# Fitting a minibinder to a pseudouridine synthase

How do you grip a protein surface where acidic side chains, exposed backbone and hydrophobic groups sit side by side? Each polar group we bury gives up water and needs a new partner, while the hydrophobic groups need a close fit. That is our problem on this pseudouridine synthase from Mycoplasmatota.

The target: MAQIRIEKFIADLTGLSRNEVKAKLKKKAIKVNGIVLSKLIKIDPESDYVEVDNVVVKYEKFQYYMFNKPANFVCANSDPNEATIFDIVGLPNKKFFSFGRLDKDTEGLLILSNDGEMCHKLLSPKNHIPKKYYVKVDKKINSDVLLNNRPIKISDDFIVSKYELEPIDEKSCFLTIYEGKFHQVKRMFGAFGISVLYLKRVQFGNLKLDNSLKLGEIRKLSELEVELLRNEEKQA

Our starting binder, a helical protein of 81 residues: GRDWKAFLKELFAGNPALRVAATHVMARARKGKATEREVREVFAQLRREGTPRQIREFRALLAEELERSGMTRELAALDEQ

A model of the two together, with the target as the first chain:
């Protein structure tokens, strides 16, 4: 762990400017490991205990957020022509990114984080992490292939051999897939002349979309929820 | 222009639903693709959930963009709001 200048550490975690941190130093309002600090030093974020105005500055190396993605936003950090998910969330797009992508017109569960190692491992195609969608379609889901979860060819080079379709009514279902091929859900129904009208991801691995989280809202994952993601990473 | 995304993020900081709707309509307007219906719908939502300042500020921003994009029918629909 590299040492960091204490004024940067405090500014990054409290929202104070560097000048405000220097003012706090002059007022003897900064403690490191219980000792009032008299001049700027470098600290180790993982081992040093920093207080400002007797309030602990808590170090969190990684943060993980659940985002209920609305339609009409691309999963990109920036885009010259399209509105992006980072245009509507309050996270810095230099540090945060999405764990994978949902199509522009797809809603639902997306994880936002600064943890690139976890992202890379979870998105590896060999991990086959289940992704569950709520789907509304334009025609009755009456295909024996779909209803019996039989293999579906979606491109010249790919057959979806494992998925679970759970009918809700004639034109809606839950669908669990184990890949992330381009427009996969739409192409699975498209093989039978059925168009997807509405698509919402409701589950990623064992992590479920929070029912109280409104479209466009984010919240921090609990420790339990982060552990659900780590268990998917380990089992891969 | 370029700061309109940051402006809307701040203007609607307390209302993610309005921020989503306003950002979508502005992005559509900048591409010359906003519709009269989209203009009416976002202002219906603004009247239900927004403040007078949010309505005034967004109206001004959207009007400027609709005019710049030559969207005269959509600008007329905005003027009715």
């Amino acid at each position: 762990m590299a040492q960091i200048r204490i004024e940067k550490f405090i500014a990054d975690l409290t929202g104070l400017s560097r000048n405000e941190v220097k003012a706090k130093l002059k007022k003897k309002a900064i403690k490191v490991n219980g000792i009032v600090l008299s001049k700027l030093i470098k600290i180790d974020p993982e081992s040093d205990y920093v207080e400002v105005d007797n309030v602990v500055v808590k170090y969190e190396k990684f943060q993980y957020y659940m985002f209920n993605k609305p339609a009409n936003f691309v999963c990109a950090n920036s885009d010259p022509n399209e509105a992006t998910i980072f245009d509507i969330v309050g996270l810095p797009n230099k540090k945060f990114f999405s764990f994978g992508r949902l199509d522009k017109d797809t809603e639902g569960l997306l994880i936002l984080s600064n943890d690139g190692e976890m992202c890379h491992k979870l998105l590896s195609p060999k991990n086959h992490i289940p992704k569950k969608y709520y789907v509304k379609v334009d025609k009755k889901i009456n295909s024996d292939v779909l209803l019996n979860n039989r293999p579906i060819k979606i491109s010249d080079d790919f057959i979806v051999s494992k998925y679970e379709l759970e009918p809700i009514d004639e034109k809606s279902c839950f669908l669990t897939i184990y890949e992330g091929k381009f427009h996969q859900v739409k192409r699975m129904f498209g093989a039978f002349g059925i168009s997807v009208l509405y698509l919402k991801r409701v589950q990623f691995g064992n992590l479920k979309l929070d029912n109280s989280l409104k479209l466009g809202e984010i919240r921090k994952l609990s420790e339990l929820e982060v552990e659900l993601l780590r268990n998917e990473e380990k089992q891969a | 222009g370029r700061d309109w995304k940051a402006f809307l993020k701040e203007l609607f900081a307390g209302n993610p639903a309005l921020r989503v709707a306003a950002t979508h309509v502005m992005a559509r307007a900048r591409k010359g693709k906003a519709t009269e219906r989209e203009v009416r719908e976002v202002f219906a939502q603004l009247r239900r959930e927004g403040t007078p300042r949010q309505i005034r500020e967004f109206r001004a921003l959207l009007a400027e963009e609709l005019e710049r994009s030559g969207m005269t029918r959509e600008l007329a629909a905005l003027d009715e709001q």

Every structure here is computed, and every effect comes from a model's assessment of the predicted interface, with nothing measured.

At the outset, the binder's second helix lies across the target's P70, F73 and I88, while K5 on its first helix reaches the target's D87. Each candidate is made from the current lead, our best design so far, and judged against it.

## Along the second helix

When introduced into this binder, L18A has essentially no predicted effect on binding. Neither leucine nor alanine keeps a steady contact with the target, so we stay with the starting design.

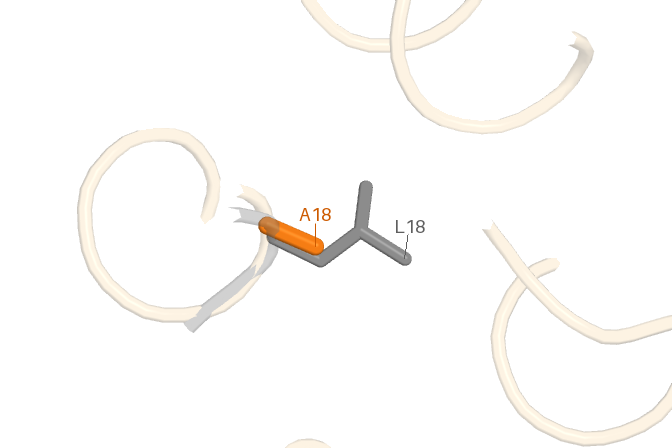
L18A has no target residue near enough to draw; in these close-ups, old side chains are gray, new ones orange and target residues blue. Each close-up shows one of several predicted models, with close polar atoms joined by dashes; the text counts only contacts that most of the models share.

The predicted effect of P16E on binding is a large improvement. Proline touches the target's E217; glutamate also reaches K214, although it brings negative charge near E217. The whole binder shifts. Its R19 gains a hydrogen bond to the target's G216 backbone, and H24 meets F73. Its K5 gives up backbone bonds to D79 and E82 and a salt bridge with D87, gaining a backbone bond to F86. The benefit may therefore come from the new pose. This becomes the current lead.

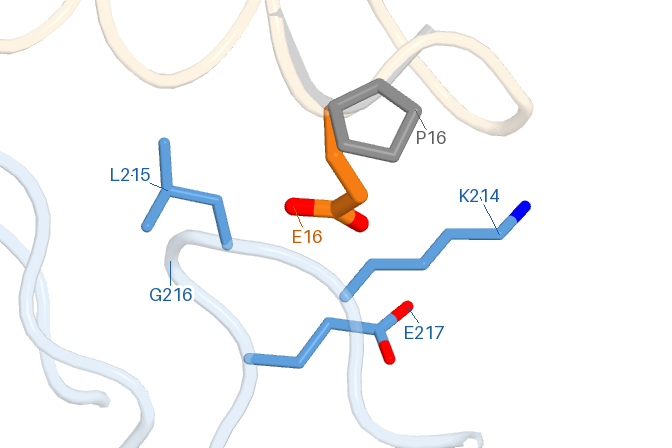
P16E beside target residues K214 to E217, with the old binder laid onto the new pose.

Next we evaluate W4M, H24N and K33R together, and the result is a looser predicted binder. Methionine loses tryptophan's glancing contact with the target's D87. Asparagine stays against F73 and bonds to the N72 backbone, while arginine preserves the contacts with N81. The binder's R19 also loses its bond to the target's I88 backbone. We cannot single out a cause, and the lead stands.

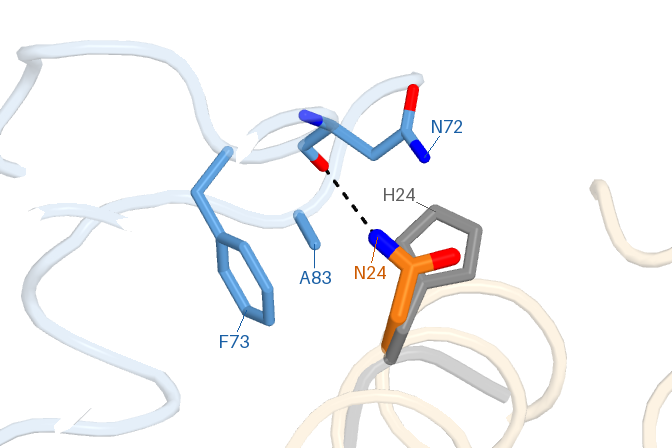
H24N beside the target's N72, F73 and A83.

The paired H24A and A27V change seems to hurt predicted binding. Alanine at 24 still touches the target's F73 but no longer N72, and valine at 27 meets the same A83 and D87 as before. Contacts with the target's F86, K214 and G216 disappear, despite new salt bridges elsewhere. Perhaps trimming one side chain and enlarging another unsettles the helix, so we keep neither.

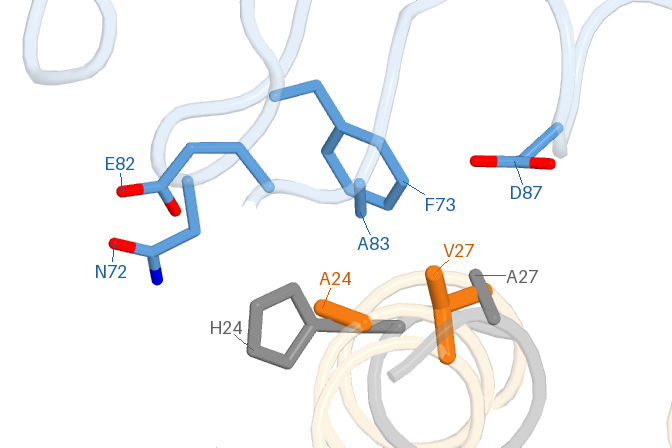
H24A and A27V with the target's N72, F73, E82, A83 and D87.

According to the prediction, the K5Y, A27N and K31E variant binds far worse than the current lead. The model cannot place it reliably, so we can only reason from the old contacts. In the lead, the binder's K31 donates hydrogen bonds to the target's D79 and E82 backbone and pairs with D87. Glutamate can do neither and would face an acidic patch. That is a plausible cause, though the other mutations may contribute.

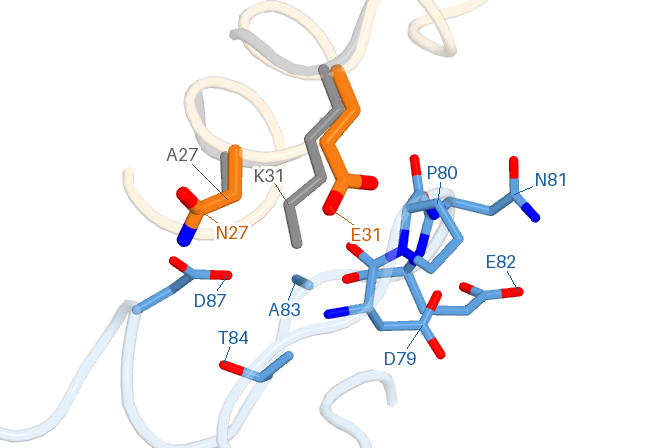
K31E and A27N, laid onto the earlier pose, near target residues D79 to T84 and D87.

R19H with E65A is expected to improve binding. Arginine's hydrogen bonds to the target's I88 and G216 backbone give way to histidine resting against I88. The binder's T23 now touches the target's D87, and K5 regains its salt bridge there. Position 65 makes no steady contact either way. A compact ring may suit this spot, but the mutations arrive together and share the credit. We carry both forward.

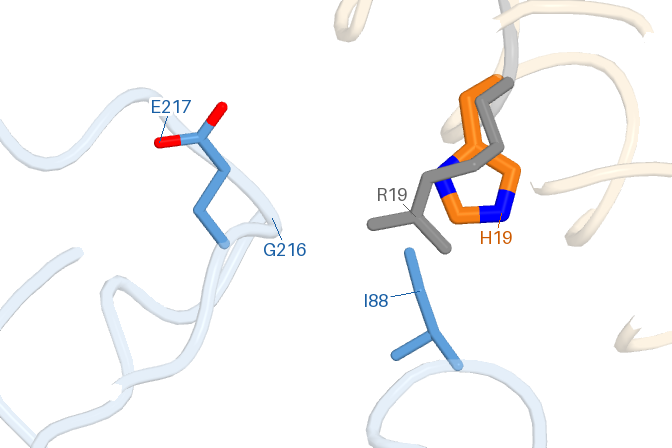
R19H beside the target's I88, G216 and E217.

## The acidic loop and its neighbours

Introduced alone, K31Y greatly impairs predicted binding. Tyrosine merely leans against the target's E82, giving up lysine's backbone bonds to D79 and E82 and its salt bridge to D87. This suggests that the loop needs a flexible, positively charged hydrogen-bond donor, so lysine stays.

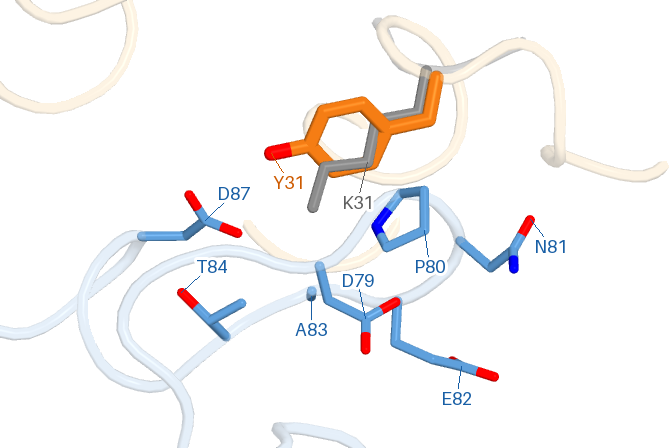
K31Y facing target residues D79 to T84 and D87.

The computed effect of K5Q is neutral. Glutamine loses the salt bridge with the target's D87 but stays against that residue, bonding to its backbone in place of F86's. Apparently this position can do without a charge. The lead is unchanged.

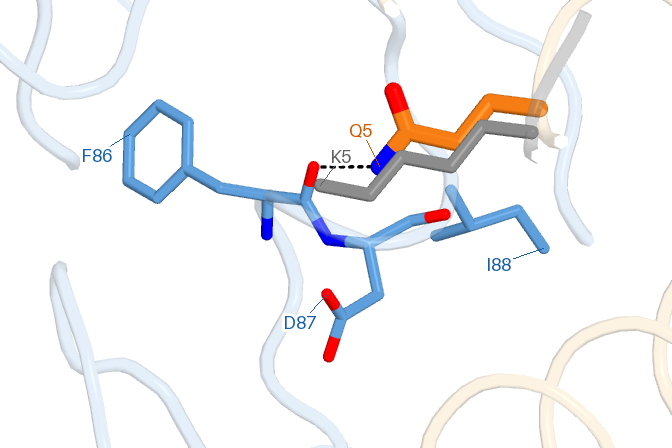
K5Q beside the target's F86, D87 and I88.

Now we evaluate R28Y with K33E, and get a far looser predicted binder, with no trustworthy placement on the target. In the lead, both positions hydrogen-bond to the target's N81: R28 to its backbone, K33 to its side chain. Removing two positive charges and adding a negative one probably suits this acidic loop poorly, though we cannot apportion the damage.

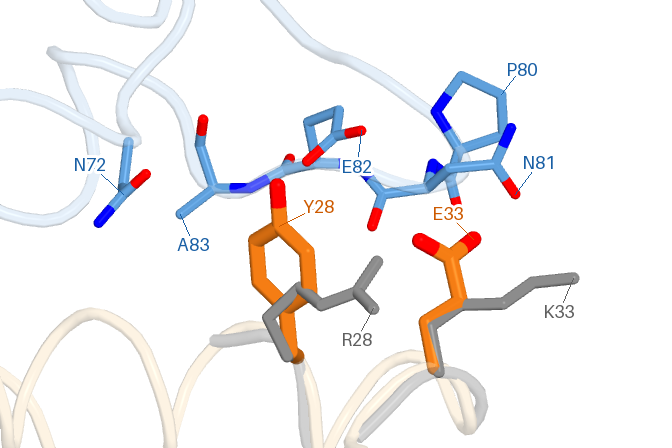
R28Y and K33E, laid onto the earlier pose, near the target's N72 and P80 to A83.

## The fifth helix and the interface edges

The A77V change seems to do nothing for predicted binding. This position on the binder's fifth helix has no steady target contact with either side chain. A salt bridge appears between the binder's R28 and the target's E82, without evident benefit, and we retain alanine.

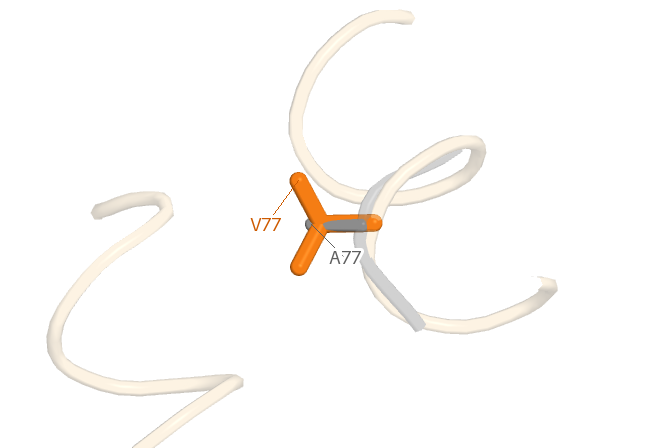
A77V, with no target residue near enough to draw.

According to the prediction, the K33R variant binds about as well as the current lead. Arginine keeps lysine's hydrogen bond and close contact with the target's N81, so either long, basic side chain appears to serve. That also points toward W4M or H24N as the trouble in our earlier combination with K33R. We keep lysine.

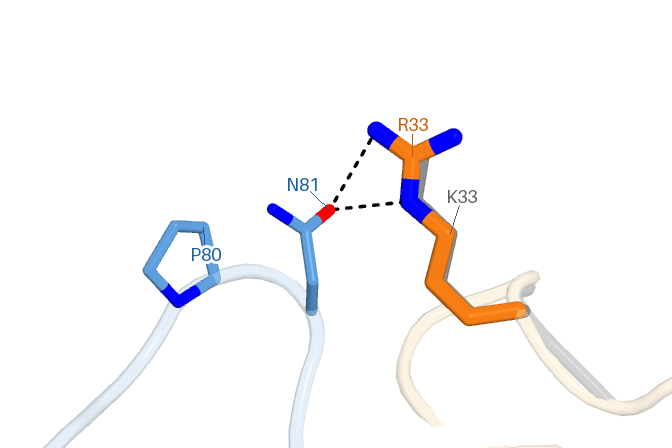
K33R beside the target's P80 and N81.

Together, K5Q, E16P and I55R are expected to improve binding, and they give us a new lead. Glutamine hydrogen-bonds to the side chain of the target's D87, while position 55 has no steady target contact before or after. Proline keeps the contacts with K214 and E217 without putting a negative charge beside E217. Relief of that repulsion could help, but this candidate does not isolate it. Notice that glutamate, so useful earlier in the model, is dispensable in this background.

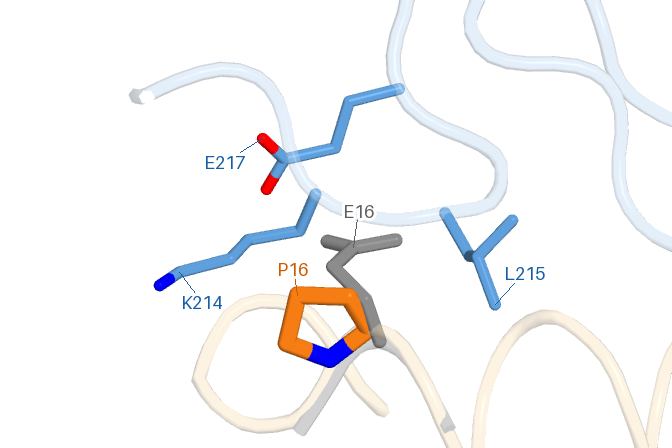
E16P beside the target's K214, L215 and E217.

When introduced into this new lead, Q5K leaves predicted binding about the same. A salt bridge with the target's D87 replaces the hydrogen bond. The exchange has now been neutral in both directions, suggesting that the preceding gain comes from E16P, I55R or both. Glutamine stays.

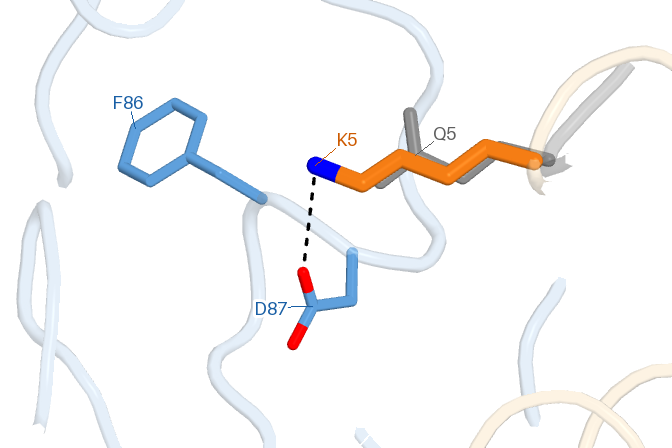
Q5K beside the target's F86 and D87.

## Both ends of the second helix's footprint

The predicted effect of P16K with A27L is a large reduction in binding. Lysine touches the target's L215 and G216 instead of K214 and E217. Leucine still meets A83 and D87, but the binder's H19 and V20 both lose the target's I88. Added bulk may be levering the helix off its hydrophobic contacts, and either mutation could be responsible. We keep the lead.

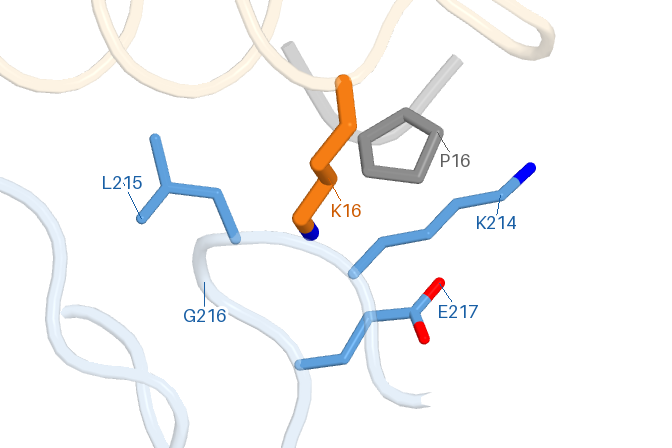
P16K beside target residues K214 to E217.

Here it is W4H, P16R and A27W that we evaluate, and the predicted binder is far looser than the lead. Histidine loses contact with the target's D87, and arginine trades K214 for a backbone bond to G216. Tryptophan at 27 spreads across N81, E82 and A83 and bonds to D87, while the binder's R28 and K31 lose their backbone bonds to that loop. The large ring may be crowding them out, although the mutations remain entangled.

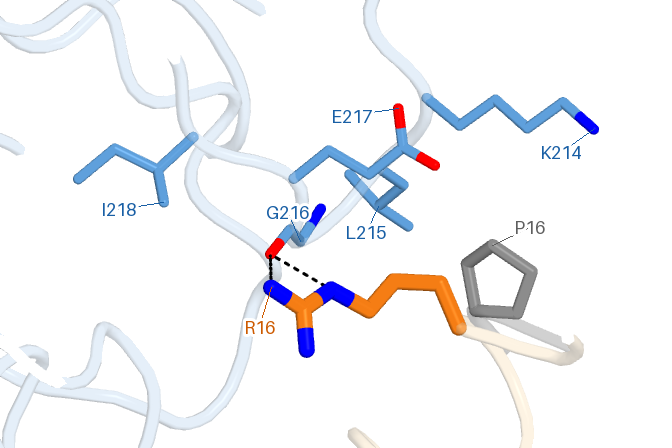
P16R beside target residues K214 to I218.

## What this target wants

Our best design comes from the K5Q, E16P and I55R candidate. It differs from the start by K5Q, R19H, I55R and E65A, and is predicted to bind far better, with a confidently modelled interface.

Its sequence: GRDWQAFLKELFAGNPALHVAATHVMARARKGKATEREVREVFAQLRREGTPRQRREFRALLAEALERSGMTRELAALDEQ

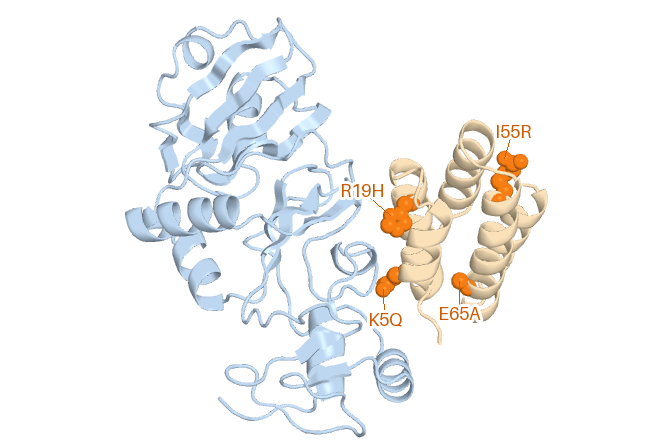
The final complex, with the target pale blue, the binder pale orange and side chains that differ from the start as orange spheres.

The predictions favor a close-fitting second helix, with the binder's H19, V20, T23 and H24 covering the target's P70, N72, F73 and I88. At the acidic loop they favor basic hydrogen-bond donors: most clearly K31 for the D79 and E82 backbone, then R28 and either lysine or arginine at 33 for N81. Against the target's D87, the binder keeps W4 and accepts glutamine or lysine at 5. Proline or glutamate at 16 can reach the target's K214 and E217.

The predictions argue against tyrosine at binder position 31 and, less directly, against acidic residues at 31 or 33. They also suggest keeping alanine at 27 and avoiding long, basic side chains at 16, although those replacements only ever appear alongside other mutations. Above all, they favor side chains that let the helix rest on the hydrophobic patch while K31 still reaches the loop's backbone.